User: The target is the transcriptional activator HlyU from Rhodobacterales, possibly a single domain of it: MSWLGKFFGGGKSERGDSAPAEAASVEHKGHRITPTPQAEGKTYRLAARIERDGKVHTLIRADTFTDPQEASQAAIAKARQVIDEQGASLYG

The starting antibody Fv, numbered sequentially along each chain, is: VH: QVQLVQSGAEVKKPGASVKVSCKGSGYLLNLYFAHWVRQAPGQRLEWIGEIIADVRYTKYNQKFKGRVTLTVDISASTAYMELSSLRSEDTAVYYCARDRNTASGSTALDIWGQGTLVTVSS VL: DVVMTQSPLSLPVTPGEPASISCRSSQSFNERFGIYLYNWYLQKPGQSPQLLIYGAETRDSGVPDRFSGSGSGTDFTLKISRVEAEDVGVYYCMQESYIPLTFGQGTKVEIK

The two are predicted to dock like this:
Amino acid sequence: MSWLGKFFGGGKSERGDSAPAEAASVEHKGHRITPTPQAEGKTYRLAARIERDGKVHTLIRADTFTDPQEASQAAIAKARQVIDEQGASLYG
Amino acid sequence: QVQLVQSGAEVKKPGASVKVSCKGSGYLLNLYFAHWVRQAPGQRLEWIGEIIADVRYTKYNQKFKGRVTLTVDISASTAYMELSSLRSEDTAVYYCARDRNTASGSTALDIWGQGTLVTVSS
Amino acid sequence: DVVMTQSPLSLPVTPGEPASISCRSSQSFNERFGIYLYNWYLQKPGQSPQLLIYGAETRDSGVPDRFSGSGSGTDFTLKISRVEAEDVGVYYCMQESYIPLTFGQGTKVEIK
Repeated sequence: MSWLGKFFGGGKSERGDSAPAEAASVEHKGHRITPTPQAEGKTYRLAARIERDGKVHTLIRADTFTDPQEASQAAIAKARQVIDEQGASLYG
Repeated sequence: QVQLVQSGAEVKKPGASVKVSCKGSGYLLNLYFAHWVRQAPGQRLEWIGEIIADVRYTKYNQKFKGRVTLTVDISASTAYMELSSLRSEDTAVYYCARDRNTASGSTALDIWGQGTLVTVSS
Repeated sequence: DVVMTQSPLSLPVTPGEPASISCRSSQSFNERFGIYLYNWYLQKPGQSPQLLIYGAETRDSGVPDRFSGSGSGTDFTLKISRVEAEDVGVYYCMQESYIPLTFGQGTKVEIK
């Protein structure tokens, strides 16, 4: 419960008391990873925002999950892999 | 250089199982997102499934429901595809492929194994 | 499943001439993030597929600039400005917006 609340609520409004925003982010090699699972009917699409030094990269994929927690965990795993392979070139 | 090297050709009888290996060189993390694709003679490429080993996510093309199992041995940099209850229409070249980590984050299959011919005949 | 339909299926070309391959998706792709999740692959005779274009229009590293991709919505095109002998093989489009990932029928390009 509390980690899910922190997951959606970083820059939060009262609507998202169970959902963290900035607090749900993780750091990897100086990049901030924020999972942004996208609701599509009964499933959630793997998505994340990756940031460093004011630059932003959006990660979105075909992978879908019935549990938004699993979508977020997979988004973090993929984001780490992208950062490991691309480094700063990730931001174009 | 990143390479994917697959196990050799197999001849199987209907009803048997086959397990194809796909060993990666280079980045260990390249196999956290592995895909399998097959191509029957004269046919288009057909996606079998994907595995994200880090979070134990697998997703299969429903055409293969219940017959395919994907696994990864991360320490050995090796992905495996097992296909059971083989039929003659499963005769194909089976490829493993790496999910390219592009700036877009797209599922671009940029490194492919050499392919493994699986022949199913009585 | 998303059906990808290629045209033409057979494309004989003379070296030095342009070639164009069309690909149509049975469903529109998600455009919410400003990217199109289409790829193009070339399978040369006796070889594994190789990635040419990702994101509908971005060439993979090492792909010659005579290859270009374009399109939006459900209609996408691969162009070869001047076909060379090493460009022969079967070209496949693939969509990556929906599971299962699906490929077109292939377009066989050959020198004639």

All structures and binding effects here are predictions, with no binder made or assayed.

What does VH p.Phe33Leu do?

Model: Predicted binding is much weaker. VH Phe33, in CDR-H1, lies against target Arg61, Ala77, Lys78 and Gln81. With leucine, no reliable complex emerges, suggesting that this surface needs the broad aromatic ring.

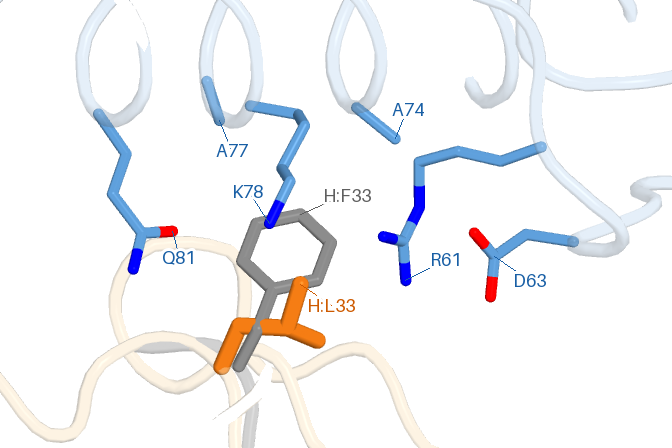
VH p.Phe33Leu overlaid on the earlier pose, with the old side chain gray, the new one orange, and target residues including Arg61, Lys78 and Gln81 blue. In every panel, a dashed line is a polar contact in that particular model; the text counts only contacts that most of the models share.

User: What about VH p.Glu50Lys/p.Ser104Thr/p.Thr107Trp with VL p.Ser97Trp?

Model: It underperforms in silico. The charge reversal at VH 50 trades a salt bridge with target Arg61 for one with Asp63, leaving two positive charges close together. VH Trp107 rests on Arg61 where threonine hydrogen-bonded, VH Thr104 has no stable partner, and VL Trp97 adds packing against target Arg45 and Ile60. Poorer pairing with Arg61 may outweigh the gains.

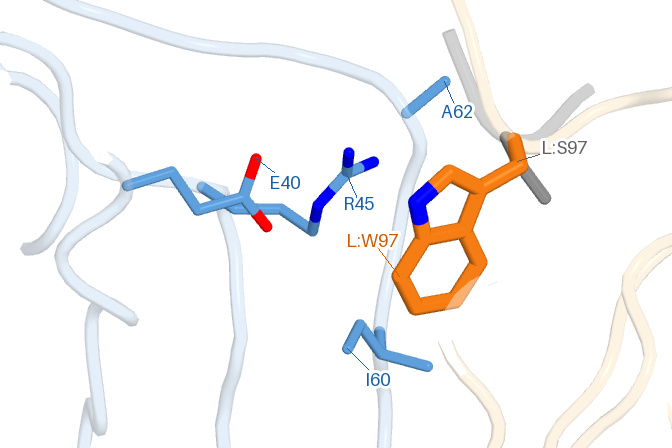
VL p.Ser97Trp beside target Glu40, Arg45, Ile60 and Ala62.

User: And VH p.Asn101Val with VL p.Tyr98Gly?

Model: Computed binding goes down. In CDR-H3, VH Asn101 hydrogen-bonds to target Lys78, Glu85 and Gln86, whereas valine only packs, against Arg61, Gln81 and Val82. VL Tyr98 has little contact to lose. The missing polar bonds are a plausible cause, though neither mutation is isolated.

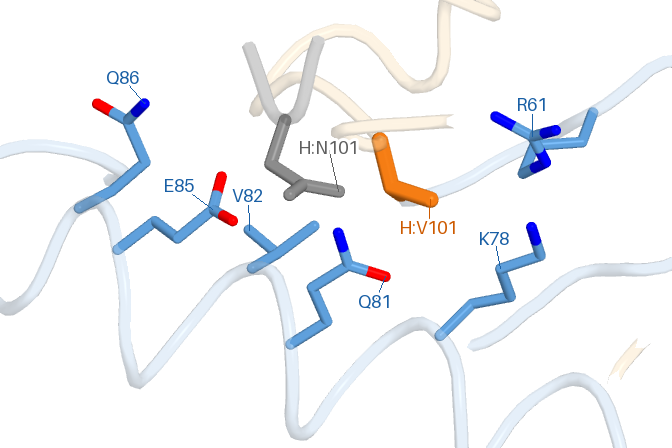
VH p.Asn101Val among target Lys78, Gln81, Val82, Glu85 and Gln86.

User: How does VH p.Asp99Tyr fare?

Model: It is predicted to be severely damaging. VH Asp99 forms salt bridges with target Arg61 and Lys78, and the variant cannot be placed with confidence. A bulky neutral ring probably suits this positive pair poorly.

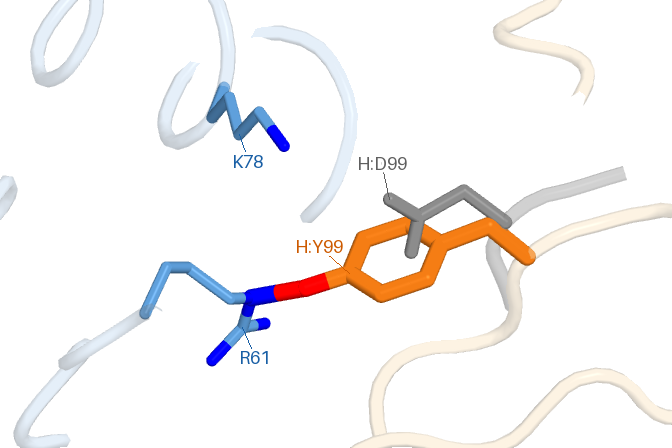
VH p.Asp99Tyr with target Arg61 and Lys78.

User: What comes of VH p.Asp99Glu/p.Arg100Leu/p.Asn101Val/p.Thr107Asp?

Model: Predicted binding is weaker. VH Glu99 keeps both salt bridges, and VH 100 stays peripheral. VH Asp107 pairs with target Arg61 but sits near the like-charged Asp63. VH Val101 again gives up hydrogen bonds to target Lys78 and Glu85, which may contribute.

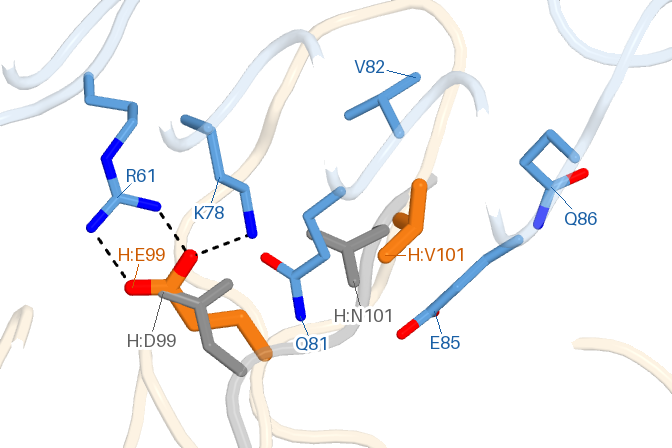
VH p.Asp99Glu/p.Asn101Val near target Arg61, Lys78, Val82 and Glu85.

User: What about VH p.Leu31Arg?

Model: It is predicted to be beneficial and becomes the template for the next round. The CDR-H1 leucine has no lasting contact, while the long, positive arginine reaches target Asp84. That salt bridge probably drives the gain, perhaps helped by new hydrogen bonds elsewhere, including one between the backbones of VH Ser104 and target Ile60.

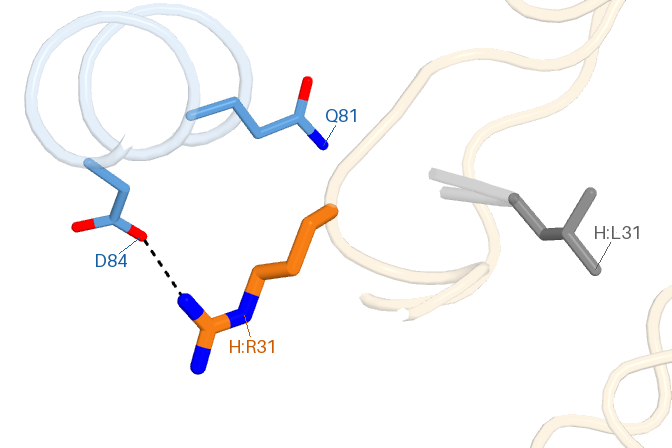
VH p.Leu31Arg near target Gln81 and Asp84, with the old binder overlaid on the new pose.

User: And VH p.Val55Ile/p.Ser106Ala/p.Thr107Asp with VL p.Arg32Tyr?

Model: This outperforms the template in silico, so all four mutations carry forward. VH Asp107 replaces a hydrogen bond to target Arg61 with salt bridges to both Arg61 and Lys78. In CDR-L1, where arginine only grazed the surface, VL Tyr32 hydrogen-bonds to target Glu40 and Arg45 and leans on Ile60. VH Ile55 reaches target Ala74, while VH Ala106 remains marginal.

The pose also shifts, with VH Asn101 exchanging target Lys78 for His57. No single mutation can take the credit, especially as VH Asp107 also appears in an earlier losing combination.

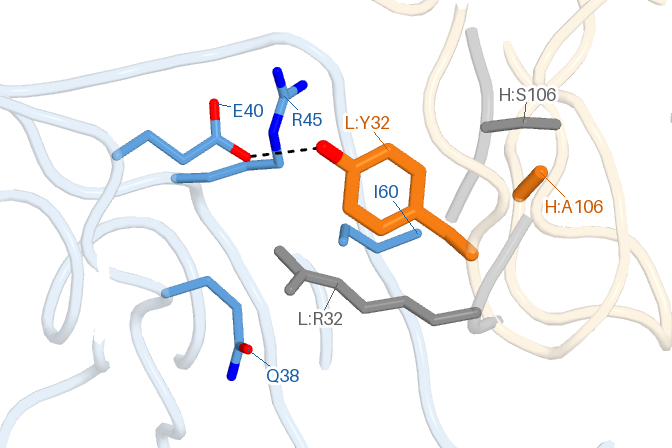
VL p.Arg32Tyr and VH p.Ser106Ala with target Gln38, Glu40, Arg45 and Ile60.

User: How about VH p.Tyr32Phe with VL p.Tyr32Ser/p.Leu37Tyr/p.Ser97Leu?

Model: Computed binding goes down sharply. VH Phe32 loses the tyrosine's contact with target Gln81 and Glu85, and the small VL Ser32 lets go of Glu40, Arg45 and Ile60. VL Tyr37 adds a hydrogen bond to the target backbone at Ile60, and VL Leu97 retains the backbone bond to Arg45, but these apparently cannot compensate.

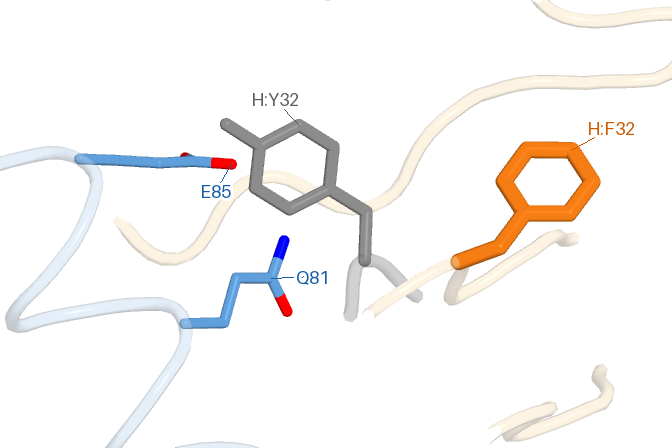
VH p.Tyr32Phe beside target Gln81 and Glu85.

User: What does VL p.Ile35Gln do?

Model: It is predicted to be neutral, and the template stays. Neither side chain engages the target consistently in this pose, which likely explains the tolerance.

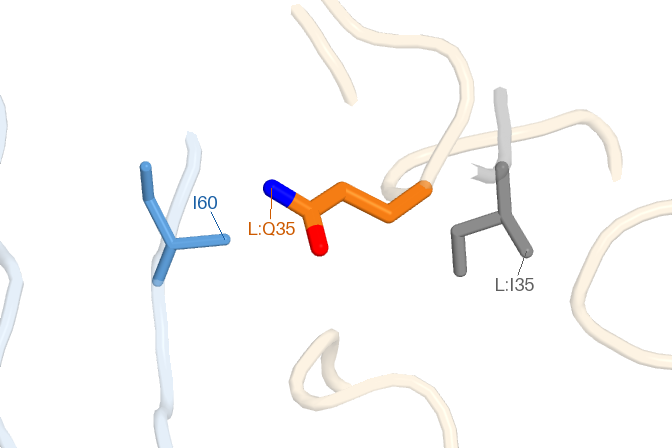
VL p.Ile35Gln near target Ile60.

User: And VH p.Phe33Leu/p.Asp99Asn with VL p.Tyr32Arg/p.Leu37Ile?

Model: The set is predicted to be strongly deleterious. It removes the VH ring and one negative charge facing target Arg61 and Lys78, and alters two VL residues that cover target Ile60. No dependable pose results, so the new contacts are unknown.

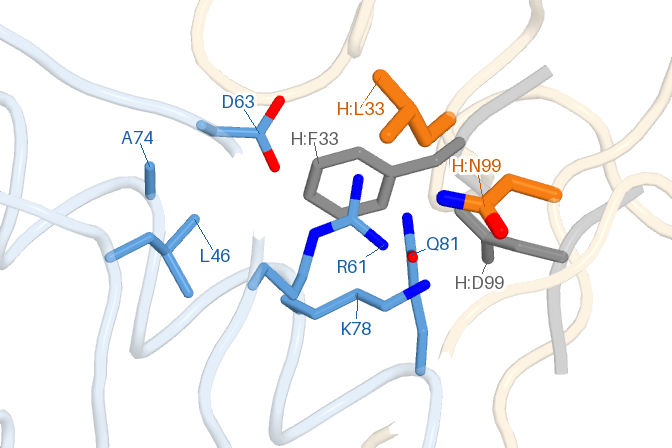
VH p.Phe33Leu/p.Asp99Asn with target Arg61, Asp63, Lys78 and Gln81.

User: What about VH p.Tyr32Phe/p.Asn101Val?

Model: Predicted binding is far weaker. VH Phe32 again disengages from target Gln81 and Glu85. VH Val101 touches target Lys78 and Val82 but lacks the asparagine's bonds to His57 and Gln86. Both mutations strip polar groups from a region that seems to need them.

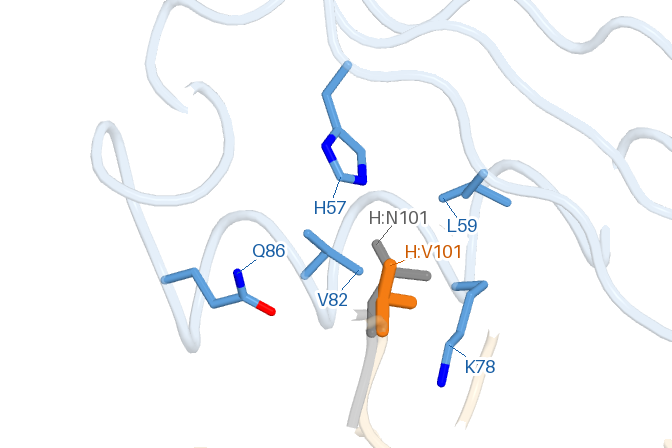
VH p.Asn101Val among target His57, Lys78, Val82 and Gln86.

User: How does VH p.Asn101Thr/p.Gly105Arg fare?

Model: It underperforms badly in silico. VH Thr101 stays against target Val82 but, although polar, loses the bonds to His57 and Gln86. VH Arg105 loses glycine's backbone pairing with target Ile60, perhaps because a side chain disturbs the loop's shape.

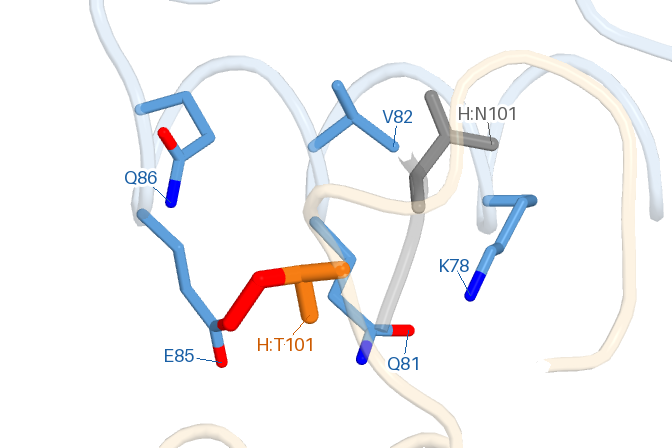
VH p.Asn101Thr near target Lys78, Val82 and Gln86, with the old binder overlaid on the new pose.

User: And VH p.Phe33Asp/p.Tyr57Val?

Model: Computed binding goes down steeply. VH Asp33 gains salt bridges to target Arg61 and Lys78, and VH Val57 still meets Phe65, so the local contacts do not explain the drop. Losses elsewhere may matter: VH Arg98 parts from target Glu85, and VL Leu37 from target Ile60.

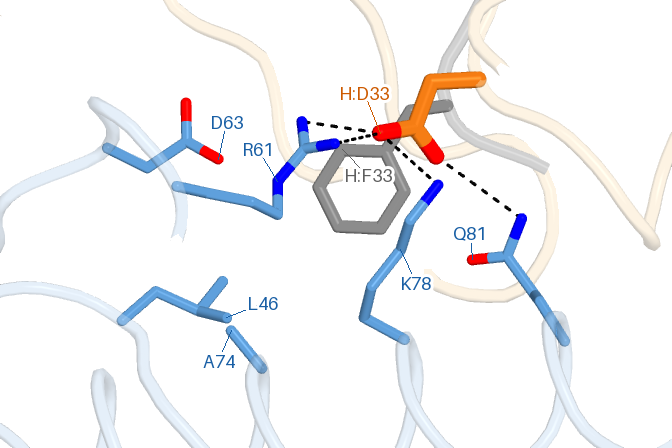
VH p.Phe33Asp with target Arg61, Asp63, Lys78 and Gln81.

User: What comes of VH p.Arg31Lys/p.Gly105Ile with VL p.Tyr32Val/p.Leu101His?

Model: It is predicted to be highly damaging, with no trustworthy bound arrangement. VH Arg31 and VL Leu101 only brush the target in this template. Likelier causes are replacing VH Gly105, which pairs with target Ile60, and VL Tyr32, whose hydrogen bonds valine cannot supply.

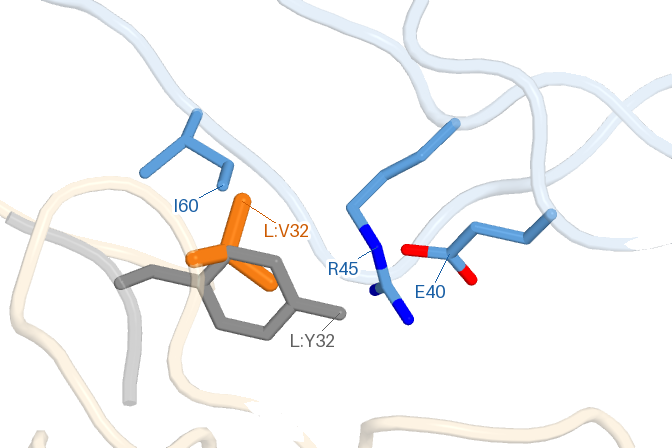
VL p.Tyr32Val beside target Glu40, Arg45 and Ile60.

User: How about VH p.Ile52Met with VL p.Phe33Tyr?

Model: Predicted binding is stronger, and both mutations join the template. VH Met52 stays at the fringe near target Ala77, and VL Tyr33 covers target Thr58 and Ile60 as phenylalanine did. VH Tyr57 gains contact with target Asp63, but the contacts offer no clear explanation.

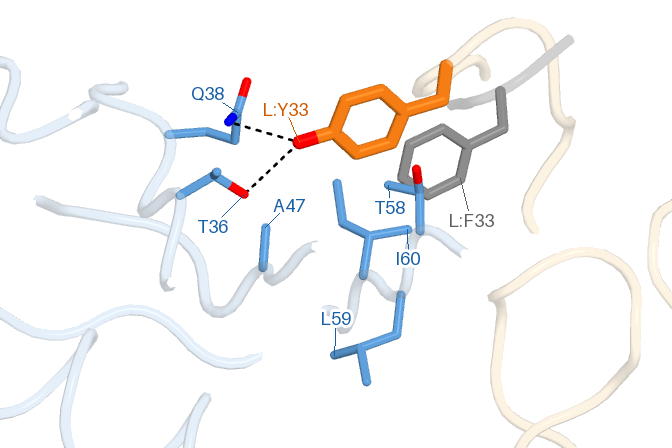
VL p.Phe33Tyr near target Thr36, Gln38, Thr58 and Ile60.

User: Which design is best overall?

Model: The latest template, whose predicted binding is far stronger than the starting design's, with a confidently modelled interface. It carries VH p.Leu31Arg/p.Ile52Met/p.Val55Ile/p.Ser106Ala/p.Thr107Asp and VL p.Arg32Tyr/p.Phe33Tyr.

Its sequence is: VH: QVQLVQSGAEVKKPGASVKVSCKGSGYLLNRYFAHWVRQAPGQRLEWIGEIMADIRYTKYNQKFKGRVTLTVDISASTAYMELSSLRSEDTAVYYCARDRNTASGADALDIWGQGTLVTVSS VL: DVVMTQSPLSLPVTPGEPASISCRSSQSFNEYYGIYLYNWYLQKPGQSPQLLIYGAETRDSGVPDRFSGSGSGTDFTLKISRVEAEDVGVYYCMQESYIPLTFGQGTKVEIK

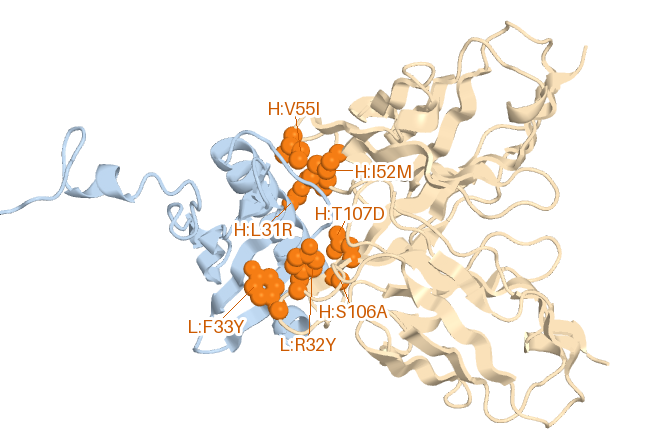
The final complex, with the target pale blue, the binder pale orange, and side chains that differ from the start as orange spheres.

User: What does this target want from a binder?

Model: The predictions favor acidic and aromatic side chains around target Arg61 and Lys78. VH Asp99 and Asp107 pair with both, VH Glu50 pairs with Arg61, and VH Phe33 supplies the ring.

Along the target helix, they favor charged and polar partners: VH Arg31 for Asp84, VH Tyr32 and Arg98 for Glu85, and VH Asn101 for Gln86 and nearby His57. Around target Ile60, they favor VH Gly105 for backbone pairing and tyrosines at VL 32 and 33, the former also bonding to target Glu40 and Arg45. VL 35 tolerates glutamine.

The clearest things to avoid are leucine at VH 33 and tyrosine at VH 99. On the less direct evidence of combined mutations, the predictions also disfavor a positive charge at VH 50 and the replacement of VH Asn101, VH Gly105 or Tyr32 in either binder chain.